Substitutions in an antibody Fv modelled against a mycobacterial forkhead-associated protein

The target is a forkhead-associated protein from an unclassified Mycobacterium.

Target sequence: MAETVELAMHTLLTAISELPEPTHPDFSPKATKTLADLRRLERLASSAARNAKGSPSVILALSGVRRSYNDLMMRAARSPAATLGQRLYGARHRAELNLEEAANGAGLPVSVLEDAEAERSIAPEAARAIENLIAQLTIS

Starting Fv, with the heavy chain (HC) and light chain (LC) each numbered sequentially: VH: QVQLQQSDAELVKPGASVKISCKASGYTGIFLFIHWVKQKPEQGLEWIGYILLFIDRAKYNEKFKGKATLTADKSSSTAYMQLNSLTSEDSAVYFCKMQLDPYWGQGTTLTVSS VL: DIVMTQSQKFMSTSLGNRVSVTCKASQNVFKDLAWFQQKPGQSPKTLIYSATTRDSGVPDRFTGSGSGTDFTLTINNVQSEDLAEYFCQQYESSVRTFGGGTKLEIK

The two are predicted to dock like this:
């Protein structure tokens, strides 16, 4: 299991290394696809960590997936074509706010913010509240 | 709308401490970032840090850790900056500013002199 | 720390002219850059944020341009009230840093 996660991770790291600058028109579609793959890999690695009773090699692999996910989300948030979820993730992490704090500030359930960050569909009213939250968190 | 009112100028001796206040009025959100900036004559501006006032969470420029302590009184919407172990190098004008609003406080002049 | 460099410490111009104040970052700050105006004896005032966006109430003769490492504040049709010092500031990093300032004098 750890070897399977590590092999998949090597493929995704290669995809990440081949991404153009965030301003390039190909960046956002490719980064968004790679982020989706990283979310899938994180779920698999998380499940494997529970089943392996915290095997060190699986825990290390999971940590690597999570670090790469965070780094690419922060990079994607810089793109002019960043999705709402990517912008939310970037804004709250730069403000050092967790999902619960951000959700409180938006007047929304945590699950709605989770949906936005995972590129799942959310109501237009929720999207507007998240836009307002991002504006509050913009640092200058 | 939102206004920042700082405490009056201070004249203090080396080795003392001082506490400068910055009162925010007219703000209605929960994410109120109050930044502190130091300005010395003939030198530029230095960012000290910010406090997220209603959450009472501070972030510091590493250069000012141990020198500056940022605190808040949520009930009065007031941020405070305490400066410790004062030397002549701390003589400056200190500004507070909001993150989202262009307005800066009026500045508080600190003079450290024997 | 990201070093912000304003290579021109002083600039002198005449009323009605166009001037450009430059600012260079030591590494990519994307568009996380602000411009401030400080008139003698006053607090700084925000002119531009996000590199190009004028703050409310700022005359449109002030324009910001650039991204990444090279930024410019352009003042068209300079007025007597533009006598001030101008600073850039990056906020890409958690540690904010300012340029050294550019003093604009009017002949």
């Amino acid at each position: 299991m750890a070897e399977t996660v590590e092999l998949a991770m090597h493929t995704l790291l290669t995809a990440i290394s081949e991404l153009p600058e965030p301003t390039h028109p190909d960046f956002s579609p490719k980064a968004t696809k790679t982020l989706a793959d990283l979310r899938r890999l994180e779920r698999l690695a998380s499940s494997a960590a529970r089943n392996a009773k915290g095997s060190p090699s699986v825990i290390l692999a999971l940590s690597g997936v999570r670090r790469s996910y965070n780094d690419l989300m922060m990079r994607a948030a810089r793109s002019p074509a960043a999705t709402l979820g990517q912008r939310l993730y970037g804004a709250r992490h730069r403000a050092e706010l967790n999902l619960e704090e951000a959700a409180n500030g938006a007047g929304l359930p945590v699950s709605v913010l989770e949906d936005a960050e995972a590129e799942r569909s959310i109501a237009p009213e929720a999207a507007r509240a998240i836009e307002n939250l991002i504006a509050q968190l913009t640092i200058s | 709308q939102v206004q920042l009112q700082q405490s009056d100028a201070e004249l203090v001796k080396p080795g003392a401490s001082v506490k400068i206040s910055c009162k925010a009025s007219g703000y209605t959100g929960i994410f109120l970032f109050i930044h502190w900036v130091k300005q010395k004559p003939e030198q530029g501006l230095e960012w000290i840090g910010y406090i997220l006032l209603f959450i009472d969470r501070a972030k510091y420029n590493e250069k000012f850790k141990g020198k500056a302590t940022l605190t808040a009184d949520k009930s009065s919407s007031t941020a405070y900056m305490q400066l410790n172990s004062l030397t002549s190098e701390d003589s400056a004008v200190y500004f507070c500013k909001m993150q989202l609003d262009p307005y800066w406080g009026q500045g508080t002049t600190l003079t450290v002199s024997s | 720390d990201i070093v912000m460099t304003q290579s021109q410490k002083f600039m002198s111009t005449s009323l009605g002219n166009r001037v450009s104040v430059t600012c260079k970052a030591s590494q990519n700050v994307f568009k996380d850059l602000a411009w401030f105006q400080q008139k003698p004896g006053q607090s700084p005032k925000t002119l531009i944020y996000s590199a190009t966006t004028r703050d409310s109430g700022v005359p449109d003769r002030f324009t910001g341009s650039g991204s990444g490492t090279d930024f410019t504040l352009t003042i068209n049709n300079v007025q007597s009230e533009d006598l001030a010092e101008y600073f850039c500031q990056q906020y890409e990093s958690s540690v904010r840093t300012f340029g050294g300032g550019t003093k604009l004098e009017i002949k």

All structures and effects on binding described here are computed predictions, not measurements.

The first variant carries HC F31S, in CDR-H1, and ranks far worse than the starting design. HC Phe31 lies against a largely nonpolar patch formed by the target's Leu97, Gly105, Leu133, Gln136 and Leu137. With serine there, the Fv has no reliable predicted placement. A small polar side chain probably cannot cover the surface that the ring buries.

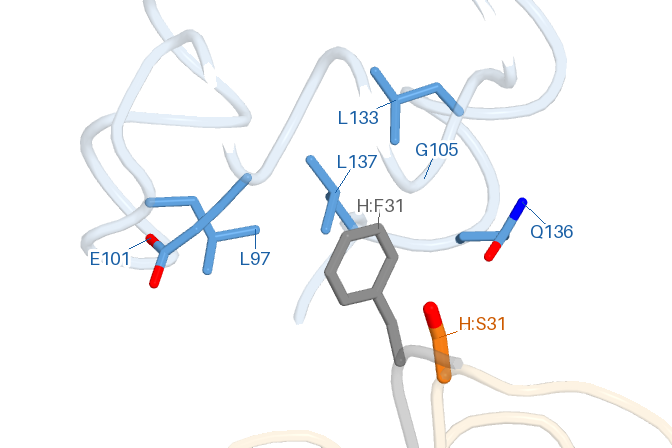
HC F31S overlaid on the earlier pose, with the old side chain gray, the new one orange, and target residues including Leu97, Leu133 and Leu137 blue. Only one of the repeated predictions is pictured each time, with dashes for its possible hydrogen bonds; only those that persist from model to model count as bonds in the text.

LC R96W, in CDR-L3, lowers predicted affinity sharply. LC Arg96 rests against the target's Ile139, and the tryptophan variant yields no dependable complex. Although tryptophan might seem a good partner for isoleucine, the site may need arginine's flexible chain and its charged, hydrogen-bonding tip.

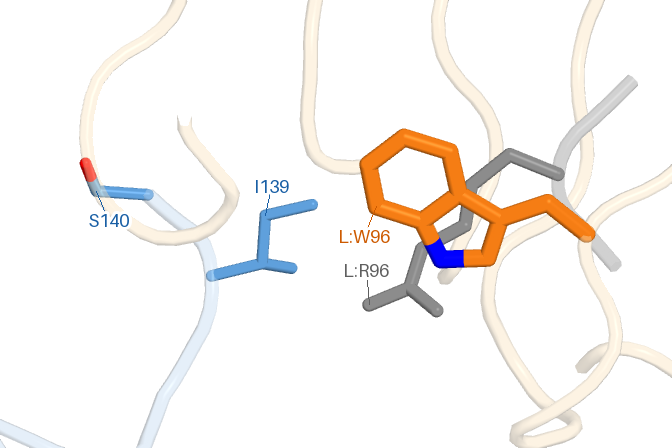
LC R96W beside the target's Ile139 and Ser140.

With HC I55D, in CDR-H2, the design ranks far lower. HC Ile55 makes no consistent contact with the target, so lost contacts do not explain why the variant's binding mode becomes uncertain. One possibility is repulsion between the new carboxylate and the target's nearby Glu101.

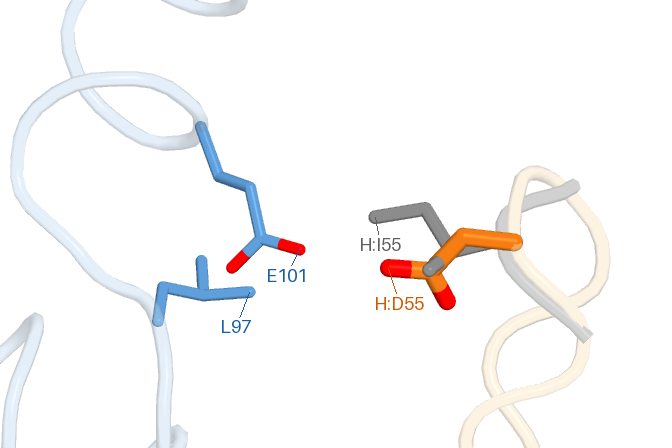
HC I55D overlaid on the earlier pose, near the target's Leu97 and Glu101.

HC K59V, in the same loop, is predicted to diminish binding. HC Lys59 forms a salt bridge with the target's Glu96, whereas valine merely touches that residue. HC Tyr50 gains a hydrogen bond to the backbone of target Ala95, but this apparently does not repay the loss of the charge pair.

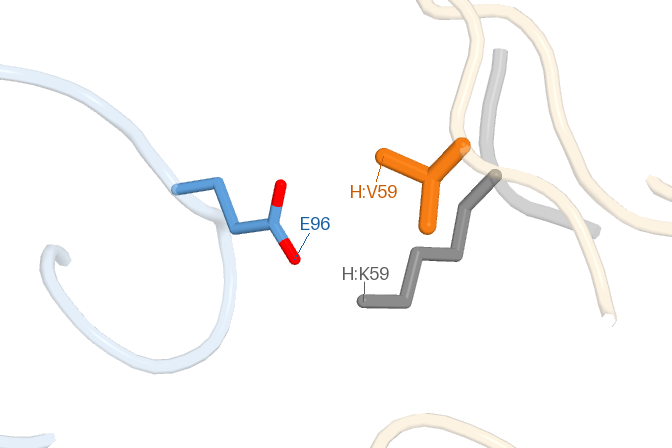
HC K59V beside the target's Glu96.

The next variant, HC R57Y, ranks much worse. HC Arg57, also in CDR-H2, donates a hydrogen bond to the backbone of target Glu96 and forms a salt bridge with target Glu101. With tyrosine, no convincing complex emerges. A neutral ring is unlikely to do both jobs, and this acidic part of the target appears to favor positive partners.

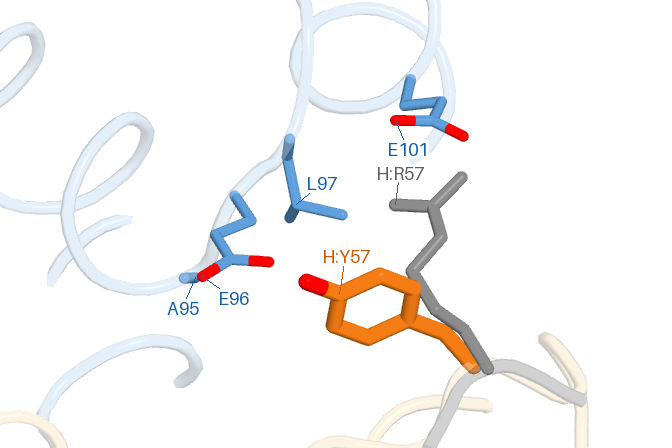
HC R57Y overlaid on the earlier pose, with the target's Ala95, Glu96, Leu97 and Glu101.

Predicted affinity is also far lower with LC Y91Q, in CDR-L3. LC Tyr91 lies against the target's last residues, Ile139 and Ser140, while its backbone hydrogen-bonds to target Arg94. The glutamine variant cannot be placed with confidence. Because glutamine has the same backbone groups, the missing aromatic surface is the likelier cause.

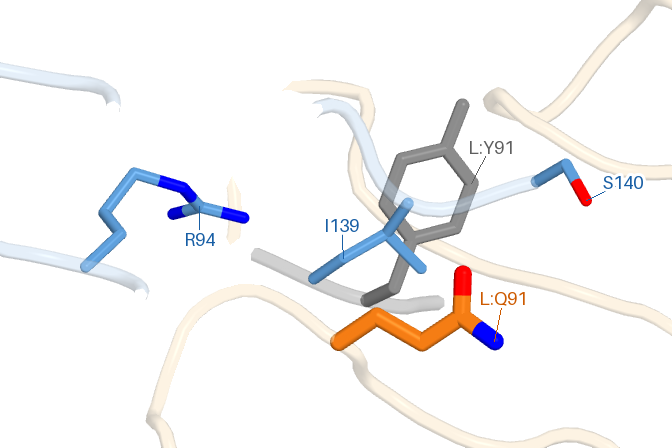
LC Y91Q with the target's Arg94, Ile139 and Ser140.

HC L100I, in CDR-H3, leaves the ranking essentially unchanged. HC Leu100 only grazes the target's Ala135 and Thr138, and isoleucine settles against target Gln136 instead. Exchanging these equally sized nonpolar side chains seems to matter little in this setting, and the starting design remains the best so far.

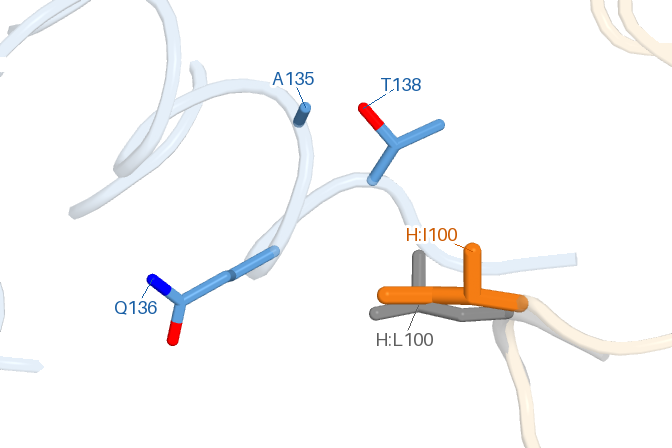
HC L100I near the target's Ala135, Gln136 and Thr138.

At the adjacent position, HC Q99S ranks better than the starting design. HC Gln99 contacts target Ile139 and hydrogen-bonds through its own backbone to target Ser140. Serine keeps the Ile139 contact without that bond, and LC Arg96 gains a hydrogen bond to the Ser140 backbone. The shorter side chain may leave the target's tail more room to settle between the two chains. This substitution is carried forward.

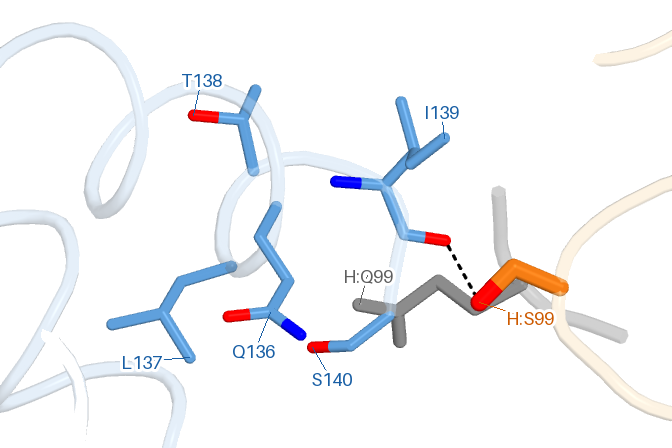
HC Q99S beside target residues Gln136 through Ser140.

Adding HC L100P is predicted to boost binding further. In the best design so far, HC Leu100 touches target Ile139; proline meets target Gln136 instead. HC Lys97 gains a hydrogen bond to the backbone of target Ser140, while LC Arg96 loses its bond there and LC Glu92 loses a salt bridge with target Arg78. This mixed exchange does not by itself explain the gain, but proline restricts the backbone and may hold CDR-H3 in a favorable shape. It is retained along with HC Ser99.

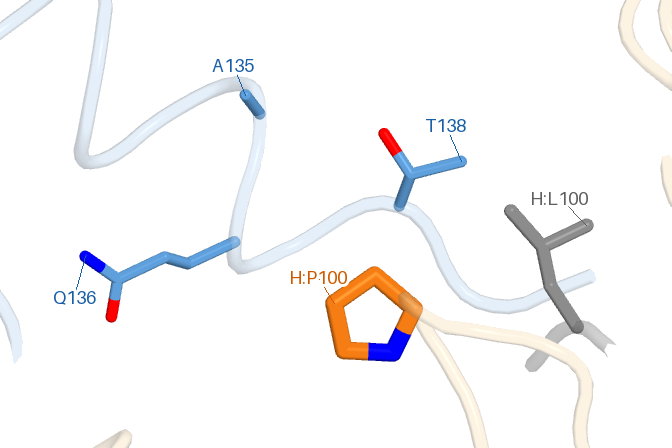
HC L100P, with the earlier binder overlaid on the new pose, near the target's Ala135, Gln136 and Thr138.

HC F33W, in CDR-H1, ranks higher than that double substitution. HC Phe33 contacts the target's Leu137 and Ile139, and tryptophan keeps both while reaching target Ala95, so the larger ring plausibly fills this nonpolar site more completely. Elsewhere, HC Ile55 meets target Glu101, HC Ser99 hydrogen-bonds to the target Ser140 backbone, and the salt bridge from LC Glu92 to target Arg78 returns, although HC Ile30 leaves target Gly105. The best design so far now carries HC Trp33, Ser99 and Pro100.

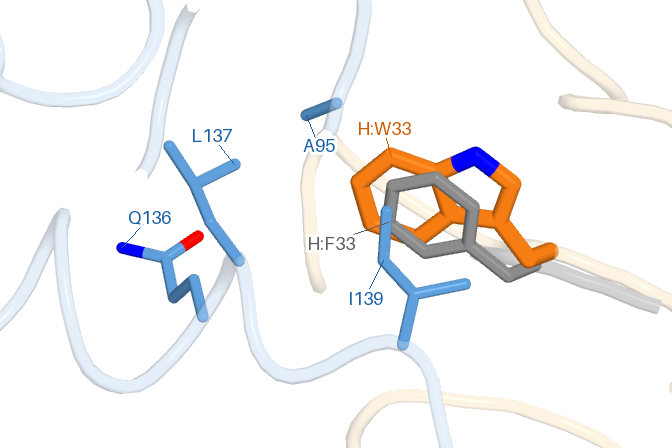
HC F33W among the target's Ala95, Gln136, Leu137 and Ile139.

HC S99Q, which restores the original residue, ranks far worse than this design. Glutamine still touches target Ile139 but lacks serine's hydrogen bond to the target Ser140 backbone. HC Trp33 and Tyr50 both lose Ile139, and new contacts with the target's Gly105 and Glu96 do not compensate. The pattern again suggests that a long side chain here crowds the target's tail.

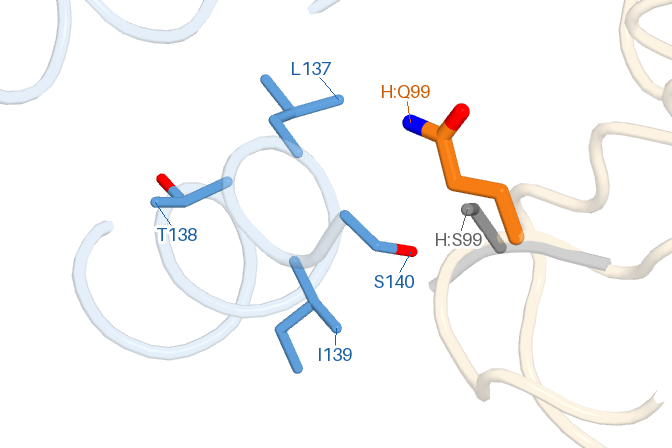
HC S99Q beside target residues Leu137 through Ser140.

With LC F30Y, in CDR-L1, predicted affinity is about the same. Either ring lies against the target's Arg78, and the added hydroxyl makes no new interaction. The aromatic face, a common partner for arginine, is probably what counts. Phenylalanine stays.

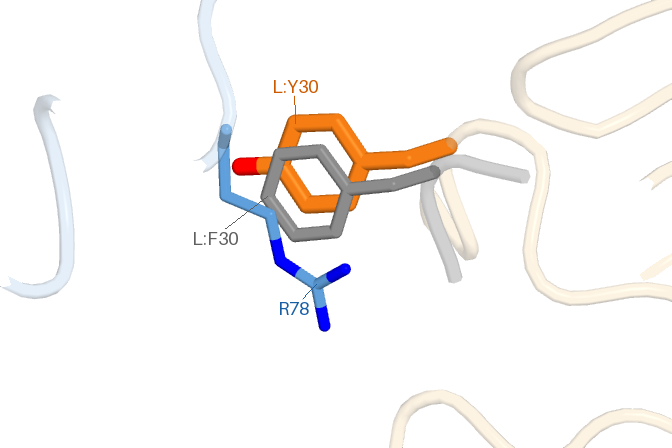
LC F30Y beside the target's Arg78.

LC Y91Q, now made in the best design so far, ranks far lower. Tyrosine's contacts with the target's Ile139 and Ser140 give way to a glancing touch on target Arg94. HC Trp33 and Tyr50 also lose Ile139, and HC Lys97 loses its hydrogen bond to Ser140, while contacts form at the target's Gly105 and Glu96. The result in both backgrounds suggests that this ring helps seat the tail for both chains.

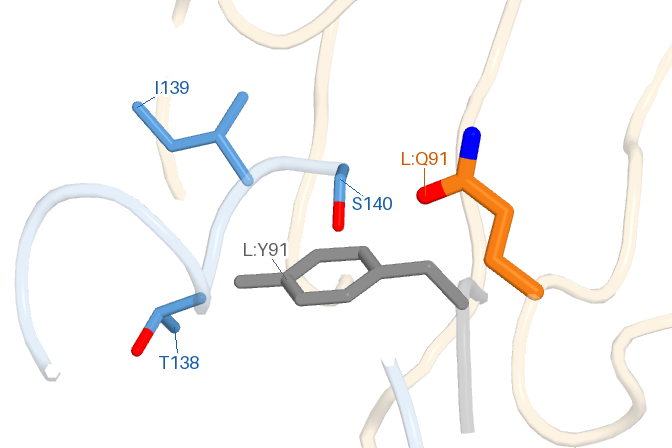
LC Y91Q near the target's Thr138, Ile139 and Ser140.

HC P100V is predicted to diminish binding greatly. Valine touches target Gln136 just as proline does, and HC Trp33 gains a contact with target Leu97. However, HC Tyr50 loses target Ile139, and HC Ser99 loses its hydrogen bond to the target Ser140 backbone. Since the Gln136 contact survives, proline's value more likely lies in how it shapes the loop.

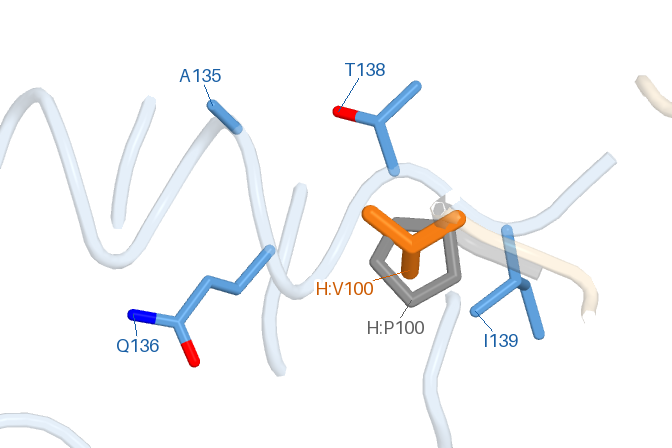
HC P100V with the target's Ala135, Gln136, Thr138 and Ile139.

The variant with LC R96I ranks much worse. In the best design so far, LC Arg96 both lies against target Ile139 and hydrogen-bonds to its backbone, whereas isoleucine makes no lasting contact. HC Tyr50 and Ser99 lose Ile139 too, and HC Trp33 loses target Leu137, despite gains at the target's Gly105 and Glu96. Together with the tryptophan variant, this implies that nonpolar bulk cannot replace arginine's reach and polar tip.

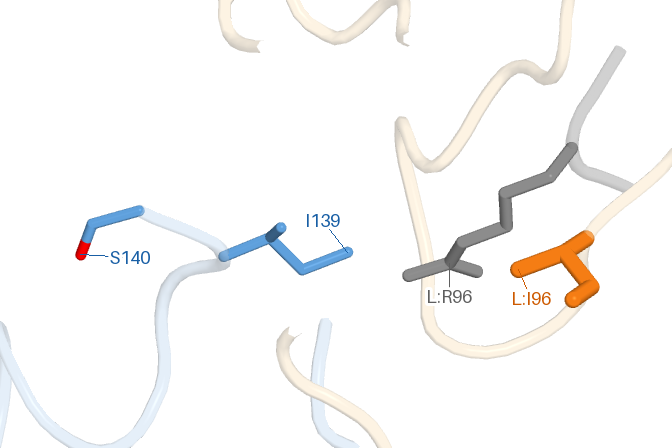
LC R96I beside the target's Ile139 and Ser140.

HC P100I gives a far lower predicted affinity. Proline's contact with target Gln136 disappears, and isoleucine finds no stable partner. HC Lys97 loses its hydrogen bond to the target Ser140 backbone, and HC Ile55 leaves target Glu101. Isoleucine was roughly equal to leucine earlier, but here it is measured against proline, whose constraint on the backbone it presumably cannot reproduce.

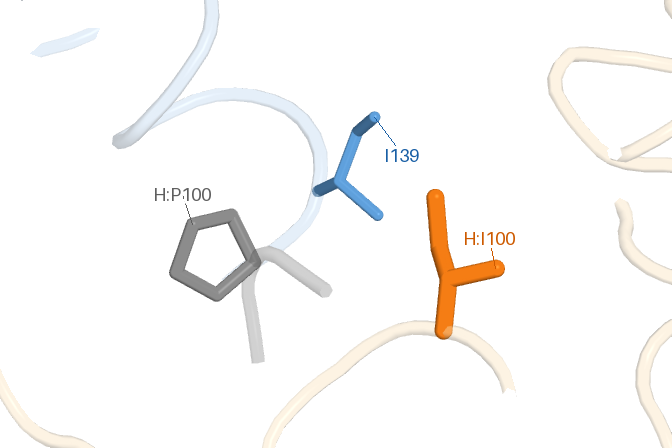
HC P100I, with the earlier binder overlaid on the new pose, near the target's Ile139.

HC F31M ranks worse than the best design so far. Methionine keeps the contacts with the target's Leu97 and Gly105 but gives up those with Leu133 and Leu137. A flexible nonpolar chain thus seems to cover part of the patch, as serine probably cannot, while the broad phenyl ring spans it.

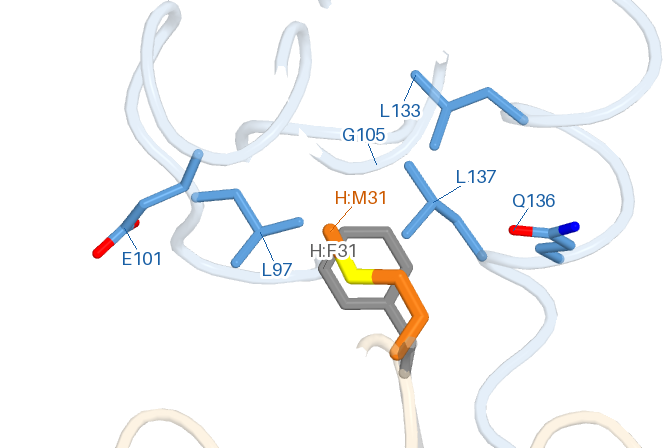
HC F31M among target residues including Leu97, Gly105, Leu133 and Leu137.

The best design overall combines HC F33W, Q99S and L100P with an unchanged light chain. It ranks far better than the starting design, and its interface is predicted with confidence.

Final sequence: VH: QVQLQQSDAELVKPGASVKISCKASGYTGIFLWIHWVKQKPEQGLEWIGYILLFIDRAKYNEKFKGKATLTADKSSSTAYMQLNSLTSEDSAVYFCKMSPDPYWGQGTTLTVSS VL: DIVMTQSQKFMSTSLGNRVSVTCKASQNVFKDLAWFQQKPGQSPKTLIYSATTRDSGVPDRFTGSGSGTDFTLTINNVQSEDLAEYFCQQYESSVRTFGGGTKLEIK

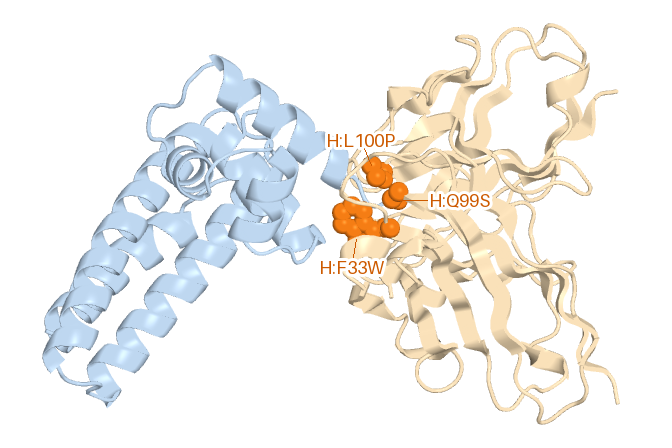
The final complex, with the target pale blue, the binder pale orange and the side chains that differ from the start as orange spheres.

The predictions favor a binder that encloses the target's terminal Ile139 and Ser140. HC Trp33, HC Tyr50 and LC Tyr91 supply aromatic surfaces around Ile139, while HC Lys97, HC Ser99, LC Gln89 and LC Arg96 hydrogen-bond to the tail's backbone. In CDR-H3, the small serine at HC 99 and the rigid proline at HC 100 are preferred. Next to the tail, the target's nonpolar patch favors large rings, with phenylalanine at HC 31 spanning Leu97, Leu133 and Leu137, and tryptophan at HC 33 reaching from Leu137 to Ala95.

The target's charged residues are best met by opposite charges: HC Arg57 and Lys59 for Glu101 and Glu96, and LC Asp32 and Glu92 for Arg78, which also accepts either phenylalanine or tyrosine at LC 30. The predictions disfavor losing the rings at HC 31 and LC 91, placing an acid at HC 55, and exchanging the positive side chains at HC 57, HC 59 or LC 96 for neutral ones. They also argue against returning to glutamine at HC 99 or replacing the proline at HC 100 with a beta-branched residue.